# Side-chain swaps in a nanobody against Jeotgalibaca acylphosphatase

An arginine projects from a helix just beyond a glycine-rich loop in the acylphosphatase of Jeotgalibaca, marking the site this nanobody is modelled against.

Target sequence: MKKKMIVVKGRVQGVGFRYVTKQLADELEIKGTVANQDDGSVYIEAQGSDEQMERFITKLKNNPTPFSKVETIDITDSEKLDNFISFKITN

Starting nanobody: EVQLVESGGGLVQPGGSLRLSCAASGFTFGDYGMSWVRQAPGKGLEWVSYISPGGSYTNYADSVKGRFTISRDNSKNTLYLQMNSLRAEDTASYYCARESTVTAGFDVWGQGTLVTVSS

The two are predicted to dock like this:
Amino acid sequence: MKKKMIVVKGRVQGVGFRYVTKQLADELEIKGTVANQDDGSVYIEAQGSDEQMERFITKLKNNPTPFSKVETIDITDSEKLDNFISFKITN
Amino acid sequence: EVQLVESGGGLVQPGGSLRLSCAASGFTFGDYGMSWVRQAPGKGLEWVSYISPGGSYTNYADSVKGRFTISRDNSKNTLYLQMNSLRAEDTASYYCARESTVTAGFDVWGQGTLVTVSS
């Protein structure tokens, strides 16, 4: 199981991105959170299998909503994340 | 009932200005991010601008940056779009839309207001 902090930048707020992130996470058995940040980015804390995490990140990169445009994804491995039992939108 | 009502559209010459308003009712306006989306005649929807619930973050489509300004007054439950230096390609119906966190996209739309930029 991997735990990751993910920062997504681009046209990602106000375009349904958090909703689709949650739907993808639930489909892929990814646990964690997604939140809009004050700087316009979307912050994700995610945990899951290596295979499902790779699929999750790939789907996020590919503009998962009609109006989204992902420009960068910054990913950091983390041992400090809480254990999650579900995936939730927090902000 | 949840409602968004746009106003302020009309006929304007190239280089002119218009200010669109969107009156919100039936929900806590300040809890929601809001967008303007437009549809030119015979074309698909084009996202124009977004403003966060508190107003601290705004974003614009490249086609309108520097010419359009989104704002909101949460005490008046109103969203605004100031459109300056209008061009013929800005001709469209303009919709305000409430950001959804439970569907993909926008869960409440207004009926739209028509902006025509023509000599």

All structures and all effects of sequence changes described here are computed, not measured. Numbering runs sequentially along each chain, without an antibody scheme.

At the outset, binder E99 forms a salt bridge with that arginine, target R18, and hydrogen-bonds to the backbone of target G14. Binder W47 rests on target R11 and F67, Y50 on Q13 and G14, Y57 on D39 and G40, A104 on Y19, and F106 on G14 and F67. Each mutant is compared with the parent sequence, the best design up to that point.

## V102R

Binder V102, in CDR3, only grazes target Y19. Here arginine raises predicted binding, and the mutant becomes the parent sequence. R102 also just brushes Y19, so the contacts do not explain the gain.

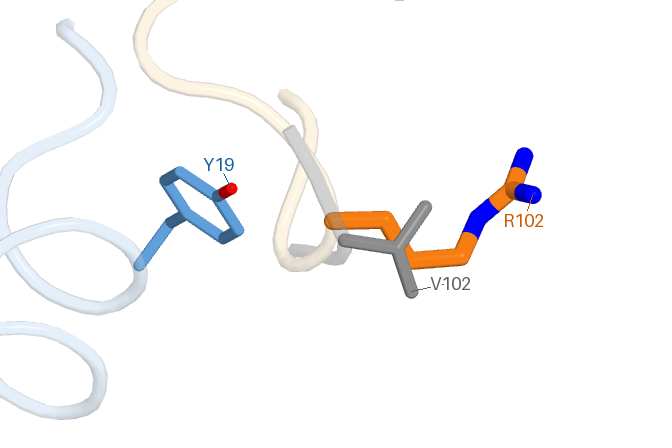
V102R beside target Y19, with the old side chain gray, the new one orange and the target's residues blue. Dashes in these pictures mark polar contacts in a single prediction; the discussion ignores those that don't recur across predictions.

## A104I

Binder A104, also in CDR3, lies against target Y19. Following the swap to isoleucine, the target is predicted to be bound less well, so alanine stays. I104 reaches target V20, T65 and P66 as well as Y19, but its branched bulk may crowd the space between helix and loop.

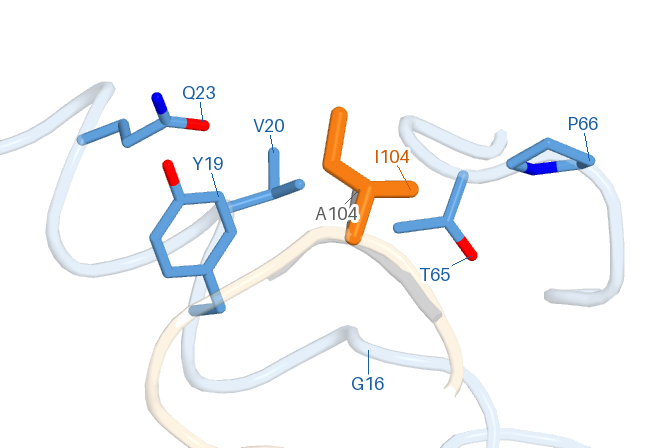
A104I among target Y19, V20, T65 and P66.

## S52Y

Binder S52, in CDR2, lightly touches target Q13. Our model suggests that tyrosine leaves recognition about the same, and the swap is not kept. Y52 lies against target Q13, N36, Q37 and D38 and hydrogen-bonds to N91, while binder S56 bonds to the backbone of target D38. Binder F106 loses target F67, however, which may offset these additions.

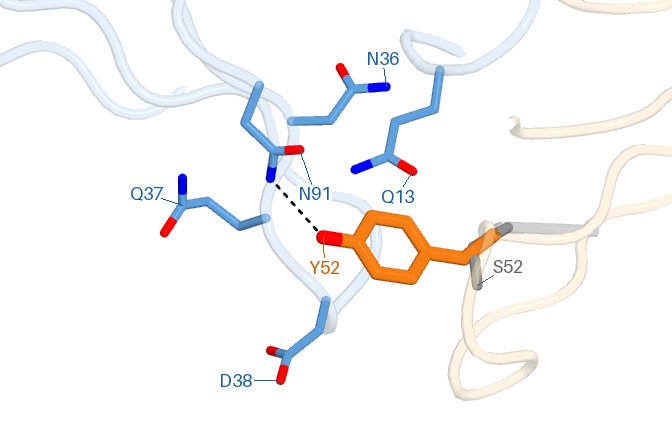
S52Y with target Q13, N36, Q37, D38 and N91.

## T101L

Binder T101, in CDR3, rests on target I89. Incorporating leucine is expected to boost affinity, and the swap is carried forward. L101 only skims target R18 and Y19. A longer nonpolar side chain may suit this edge of the site, though the contacts give no clear reason.

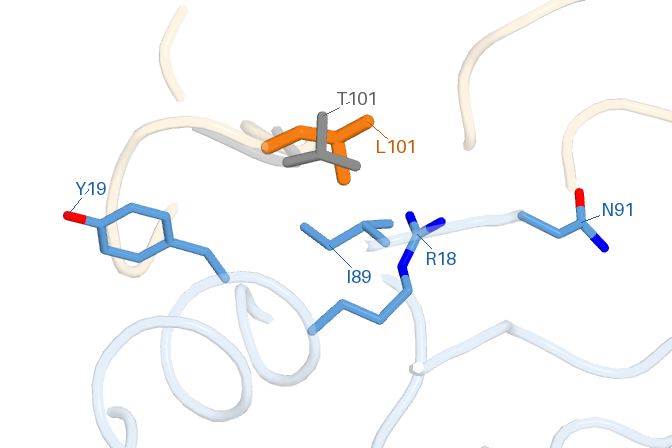
T101L near target R18, Y19 and I89.

## S56F and T103F

Binder S56 in CDR2 brushes target D38, and T103 in CDR3 brushes target G16 and Y19. Here the paired phenylalanines sharply lower predicted binding, and both are dropped. The mutant cannot be placed reliably on the target. Either ring might be too large, but their effects cannot be separated.

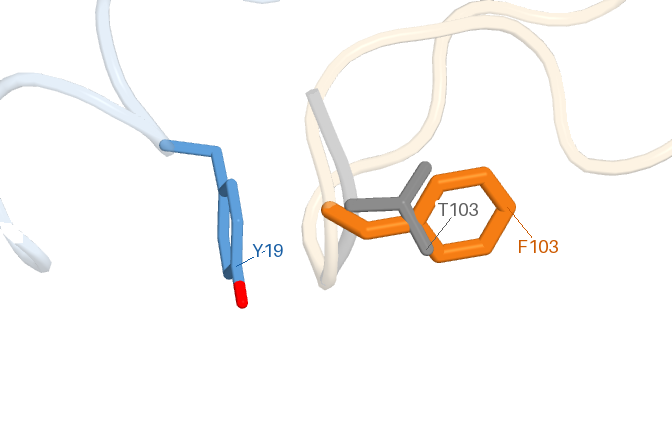
T103F, one of the paired swaps, beside target Y19.

## A104G

Binder A104 now makes light contact with target V15, G16, Y19, V20, T65 and P66. Following the swap to glycine, the target is predicted to be bound far less well, and the parent sequence stands. No dependable complex emerges. Since isoleucine also falls short, a methyl group probably fits this space, whereas glycine leaves it empty and may loosen CDR3.

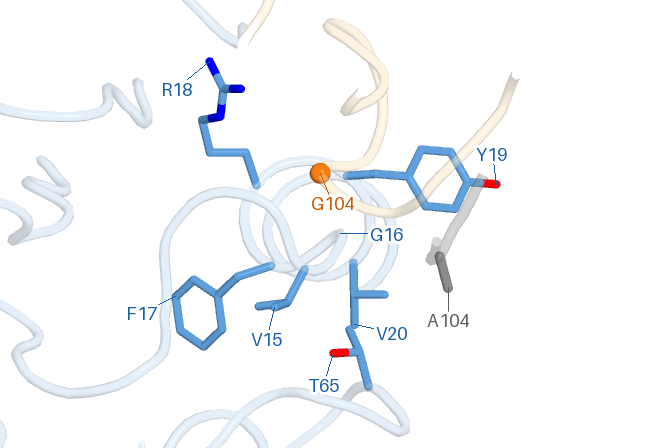
A104G laid onto the earlier design's pose, among target residues V15 to V20 and T65.

## S35T

Binder S35, in CDR1, scarcely reaches target G14. Our model suggests that threonine enhances recognition, and it joins the parent sequence. T35 hydrogen-bonds to the G14 backbone, and binder E99 gains contact with target G16. The added methyl may hold the hydroxyl in a better orientation.

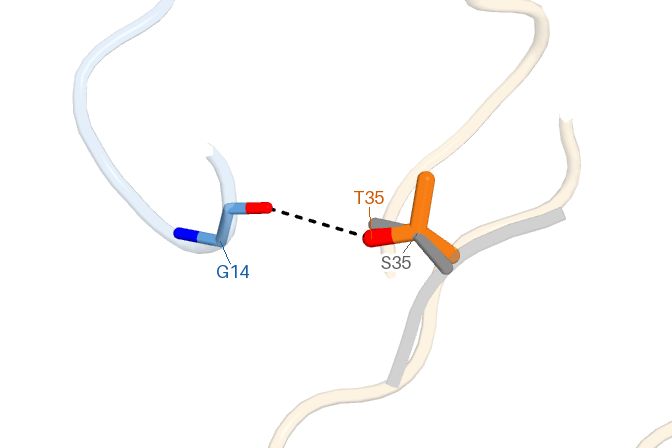
S35T next to target G14.

## L101K

Binder L101 grazes target R18, Y19 and I89. Incorporating lysine is expected to reduce affinity greatly, so leucine remains. K101 retains just a faint contact with I89. Binder F106 gains target G14, while binder E99 loses its packing against G16. A positive charge may be unwelcome so near target R18.

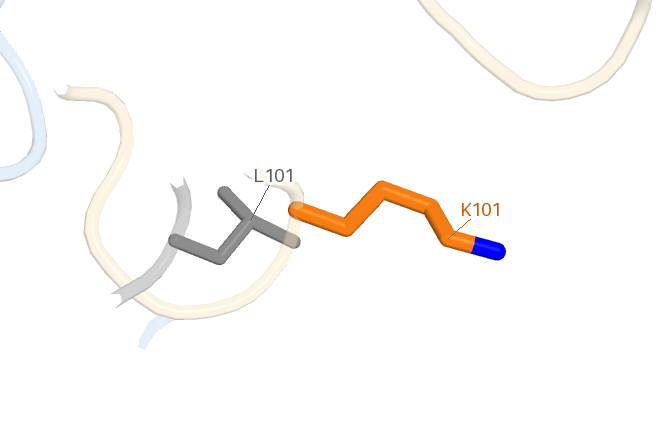
L101K, with the old binder laid onto the new pose and no target residue close enough to draw.

## E99Y

Binder E99, in CDR3, pairs with target R18, rests on G14 and G16, and hydrogen-bonds to the backbone of G14, V15 and G16. Here tyrosine lowers predicted binding steeply and is discarded. The binder's position becomes uncertain, plausibly because a bulky neutral ring cannot replace a carboxylate held between backbone amides and an arginine.

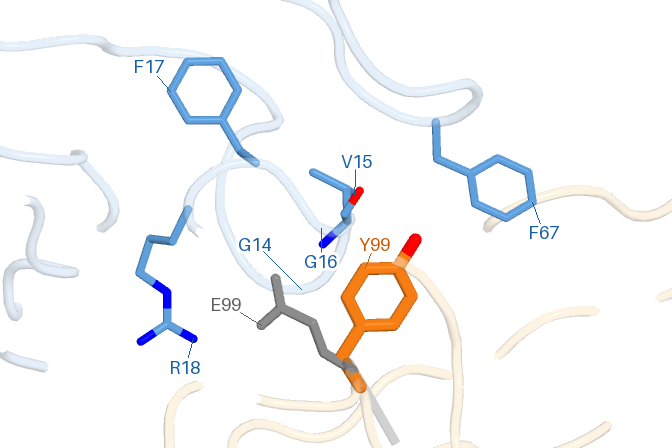
E99Y with target residues G14 to R18 and F67.

## S100E

Binder S100, in CDR3, just meets target Y19. Following the swap to glutamate, the target is predicted to be bound much more weakly, and serine is retained. E100 finds no lasting partner, and binder E99 loses its packing on target G14 and its backbone bonds to V15 and G16. Binder W47 gains target G14 and V15, and T103 gains Y19, evidently without compensating. A second acid may displace its neighbour from the loop.

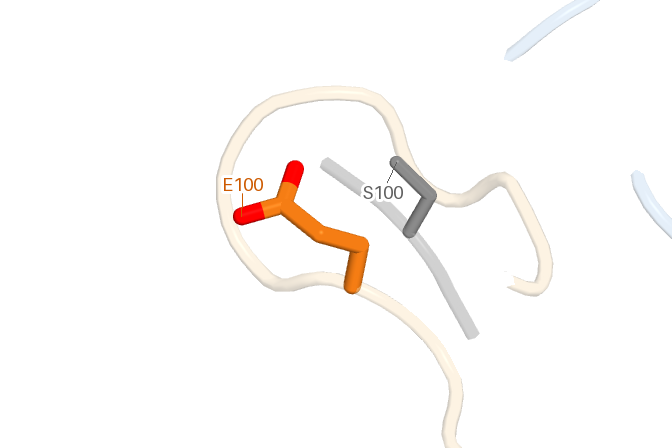
S100E, with the old binder laid onto the new pose and no target residue near enough to show.

## N59W

Binder N59, in CDR2, brushes target G10 and R11. Our model suggests that tryptophan severely hinders recognition, leaving the parent sequence unchanged. W59 lies on target R11 and V15 and bonds to the Q13 backbone, but the binder shifts. Its W47 loses target R11 and F67, its Y57 trades D39 for Q13, and its S56 bonds to the D38 backbone. The indole seems to make room at the expense of established contacts.

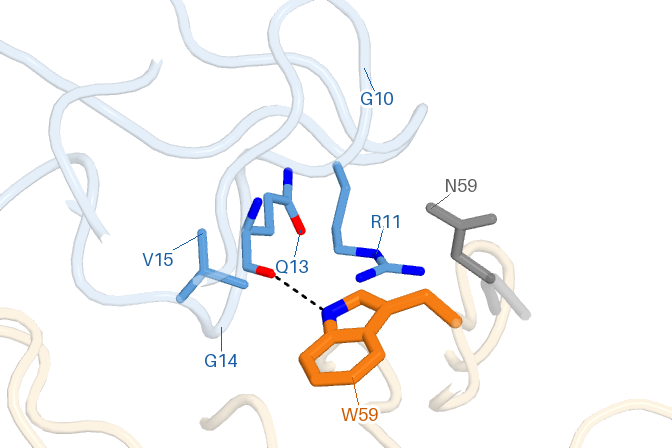
N59W among target G10, R11, Q13, G14 and V15.

## E99D and F106W

In CDR3, binder E99 engages target G14 to G16 and R18, while F106 rests on target F67. Incorporating aspartate and tryptophan together is expected to boost affinity, and both are kept. D99 retains the salt bridge and G14 packing but not the backbone bonds. W106 stays on F67 and hydrogen-bonds to the G14 backbone, which phenylalanine's ring cannot do. Binder L101 also settles on target I89, and A104 on T65. Neither swap can be credited alone.

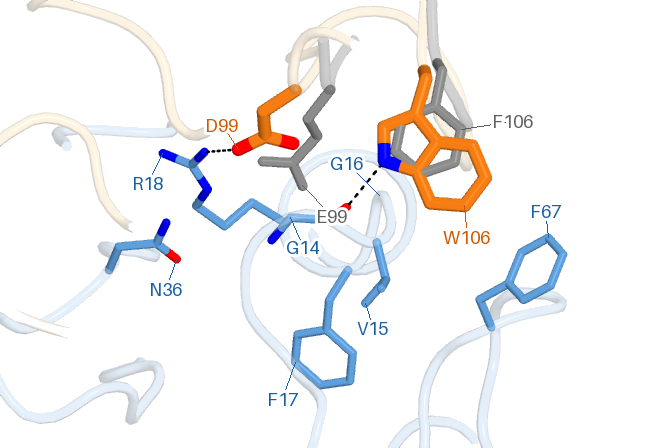
E99D and F106W around target G14 to R18 and F67.

## R102S

Binder R102 makes only glancing contact with target Y19. Here serine lowers predicted binding by a wide margin, so arginine stays. S102 still grazes Y19, but binder A104 loses target T65. Arginine outperforms both valine and serine, perhaps through loop shape or charge, although its own contacts do not show why.

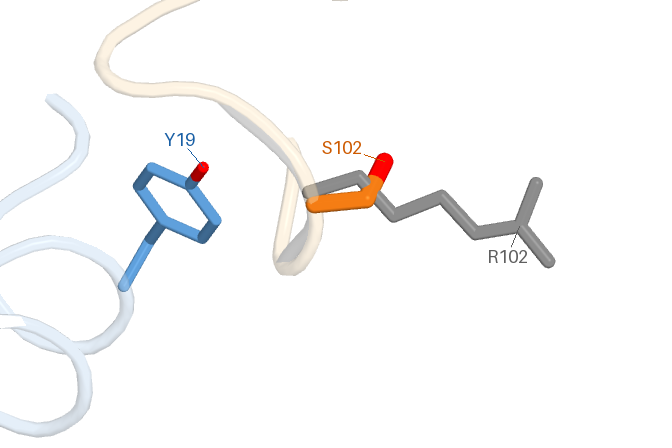
R102S beside target Y19.

## L101I

Binder L101 now lies against target I89. Following the swap to isoleucine, the target is predicted to be bound less well, and leucine is kept. I101 preserves the I89 contact, but binder A104 again loses target T65. Isoleucine and threonine both branch next to the backbone, which may distort CDR3 in a way leucine avoids.

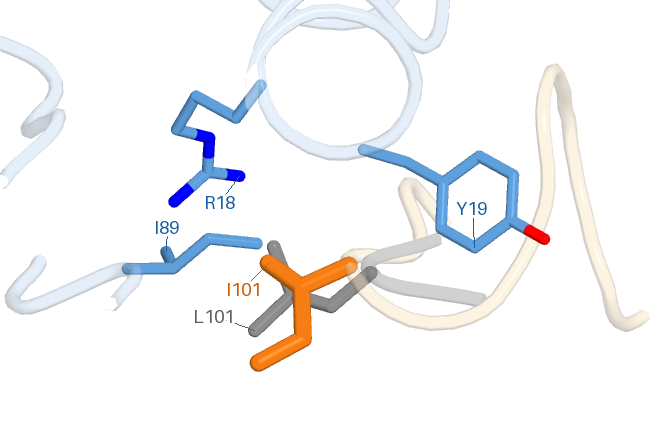
L101I near target R18, Y19 and I89.

## Y50T

Binder Y50, in CDR2, covers target Q13 and G14. Our model suggests that threonine greatly hinders recognition, and it is not adopted. No reliable arrangement is found. Glycine leaves the target's backbone exposed, and threonine is probably too short to cover it.

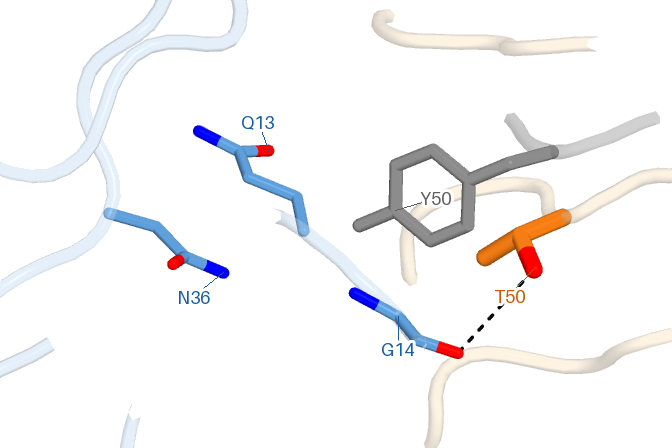
Y50T with target Q13, G14 and N36.

## D99R

Binder D99 rests on target G14 and pairs with R18. Incorporating arginine is expected to reduce affinity drastically, so aspartate remains. The mutant has no well-defined placement. Charge reversal presumably turns attraction to R18 into repulsion, supporting a preference for an acid here.

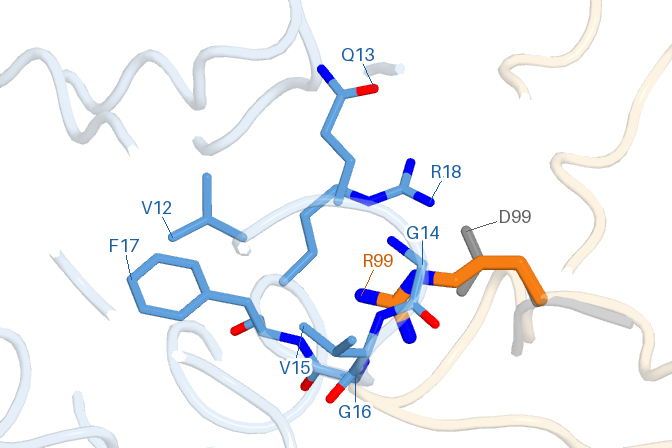
D99R laid onto the earlier design's pose, beside target residues V12 to R18.

## Y50H

Binder Y50 lies across target Q13 and G14. Here histidine lowers predicted binding substantially, and the parent sequence keeps its tyrosine. H50 touches the same residues, and binder W47 and A104 gain target V15 and Y19, respectively. Yet binder D99 loses both G14 and the R18 salt bridge, and L101 loses I89. Tyrosine's larger ring may help seat the rest of the interface.

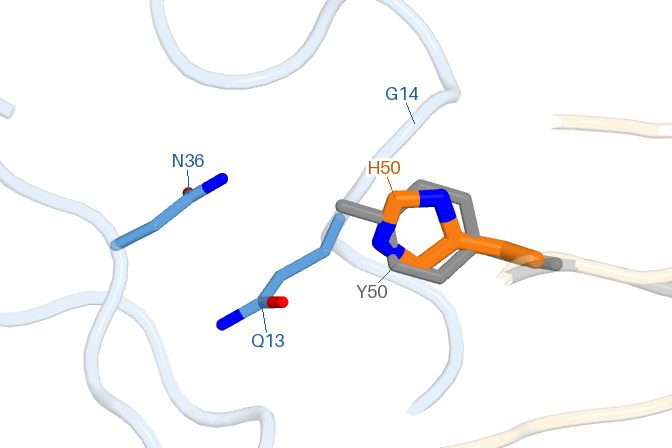
Y50H with target Q13, G14 and N36.

## What the target asks of a binder

The best design carries S35T, E99D, T101L, V102R and F106W. Its modelled interface is confident, and it is predicted to bind far better than the starting nanobody.

Final sequence: EVQLVESGGGLVQPGGSLRLSCAASGFTFGDYGMTWVRQAPGKGLEWVSYISPGGSYTNYADSVKGRFTISRDNSKNTLYLQMNSLRAEDTASYYCARDSLRTAGWDVWGQGTLVTVSS

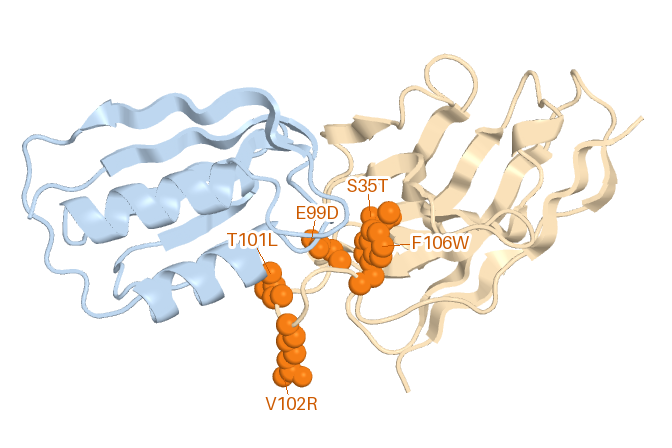
The final complex, with the target pale blue, the binder pale orange and the side chains that differ from the start as orange spheres.

The predictions favor a binder centred on the target's glycine-rich loop, with an acid at binder position 99 facing target R18, tyrosine at 50 over target Q13 and G14, and threonine at 35 near the G14 backbone. Tryptophan at 106 bonds to that backbone too, though its benefit is seen only together with D99. It joins binder L45 and W47 against target F67, while W47 also covers target R11 and binder Y57 covers target D39 and G40.

Elsewhere in CDR3, the predictions favor leucine at 101 against target I89, alanine at 104 against target T65, and arginine at 102 despite its faint contact. They disfavor tyrosine or arginine at 99, a second acid at 100, lysine or branching next to the backbone at 101, and smaller residues at 50. They also argue against glycine or isoleucine at 104, tryptophan at 59, and paired phenylalanines at 56 and 103. Extra contacts appear to offer little when they disturb those already in place.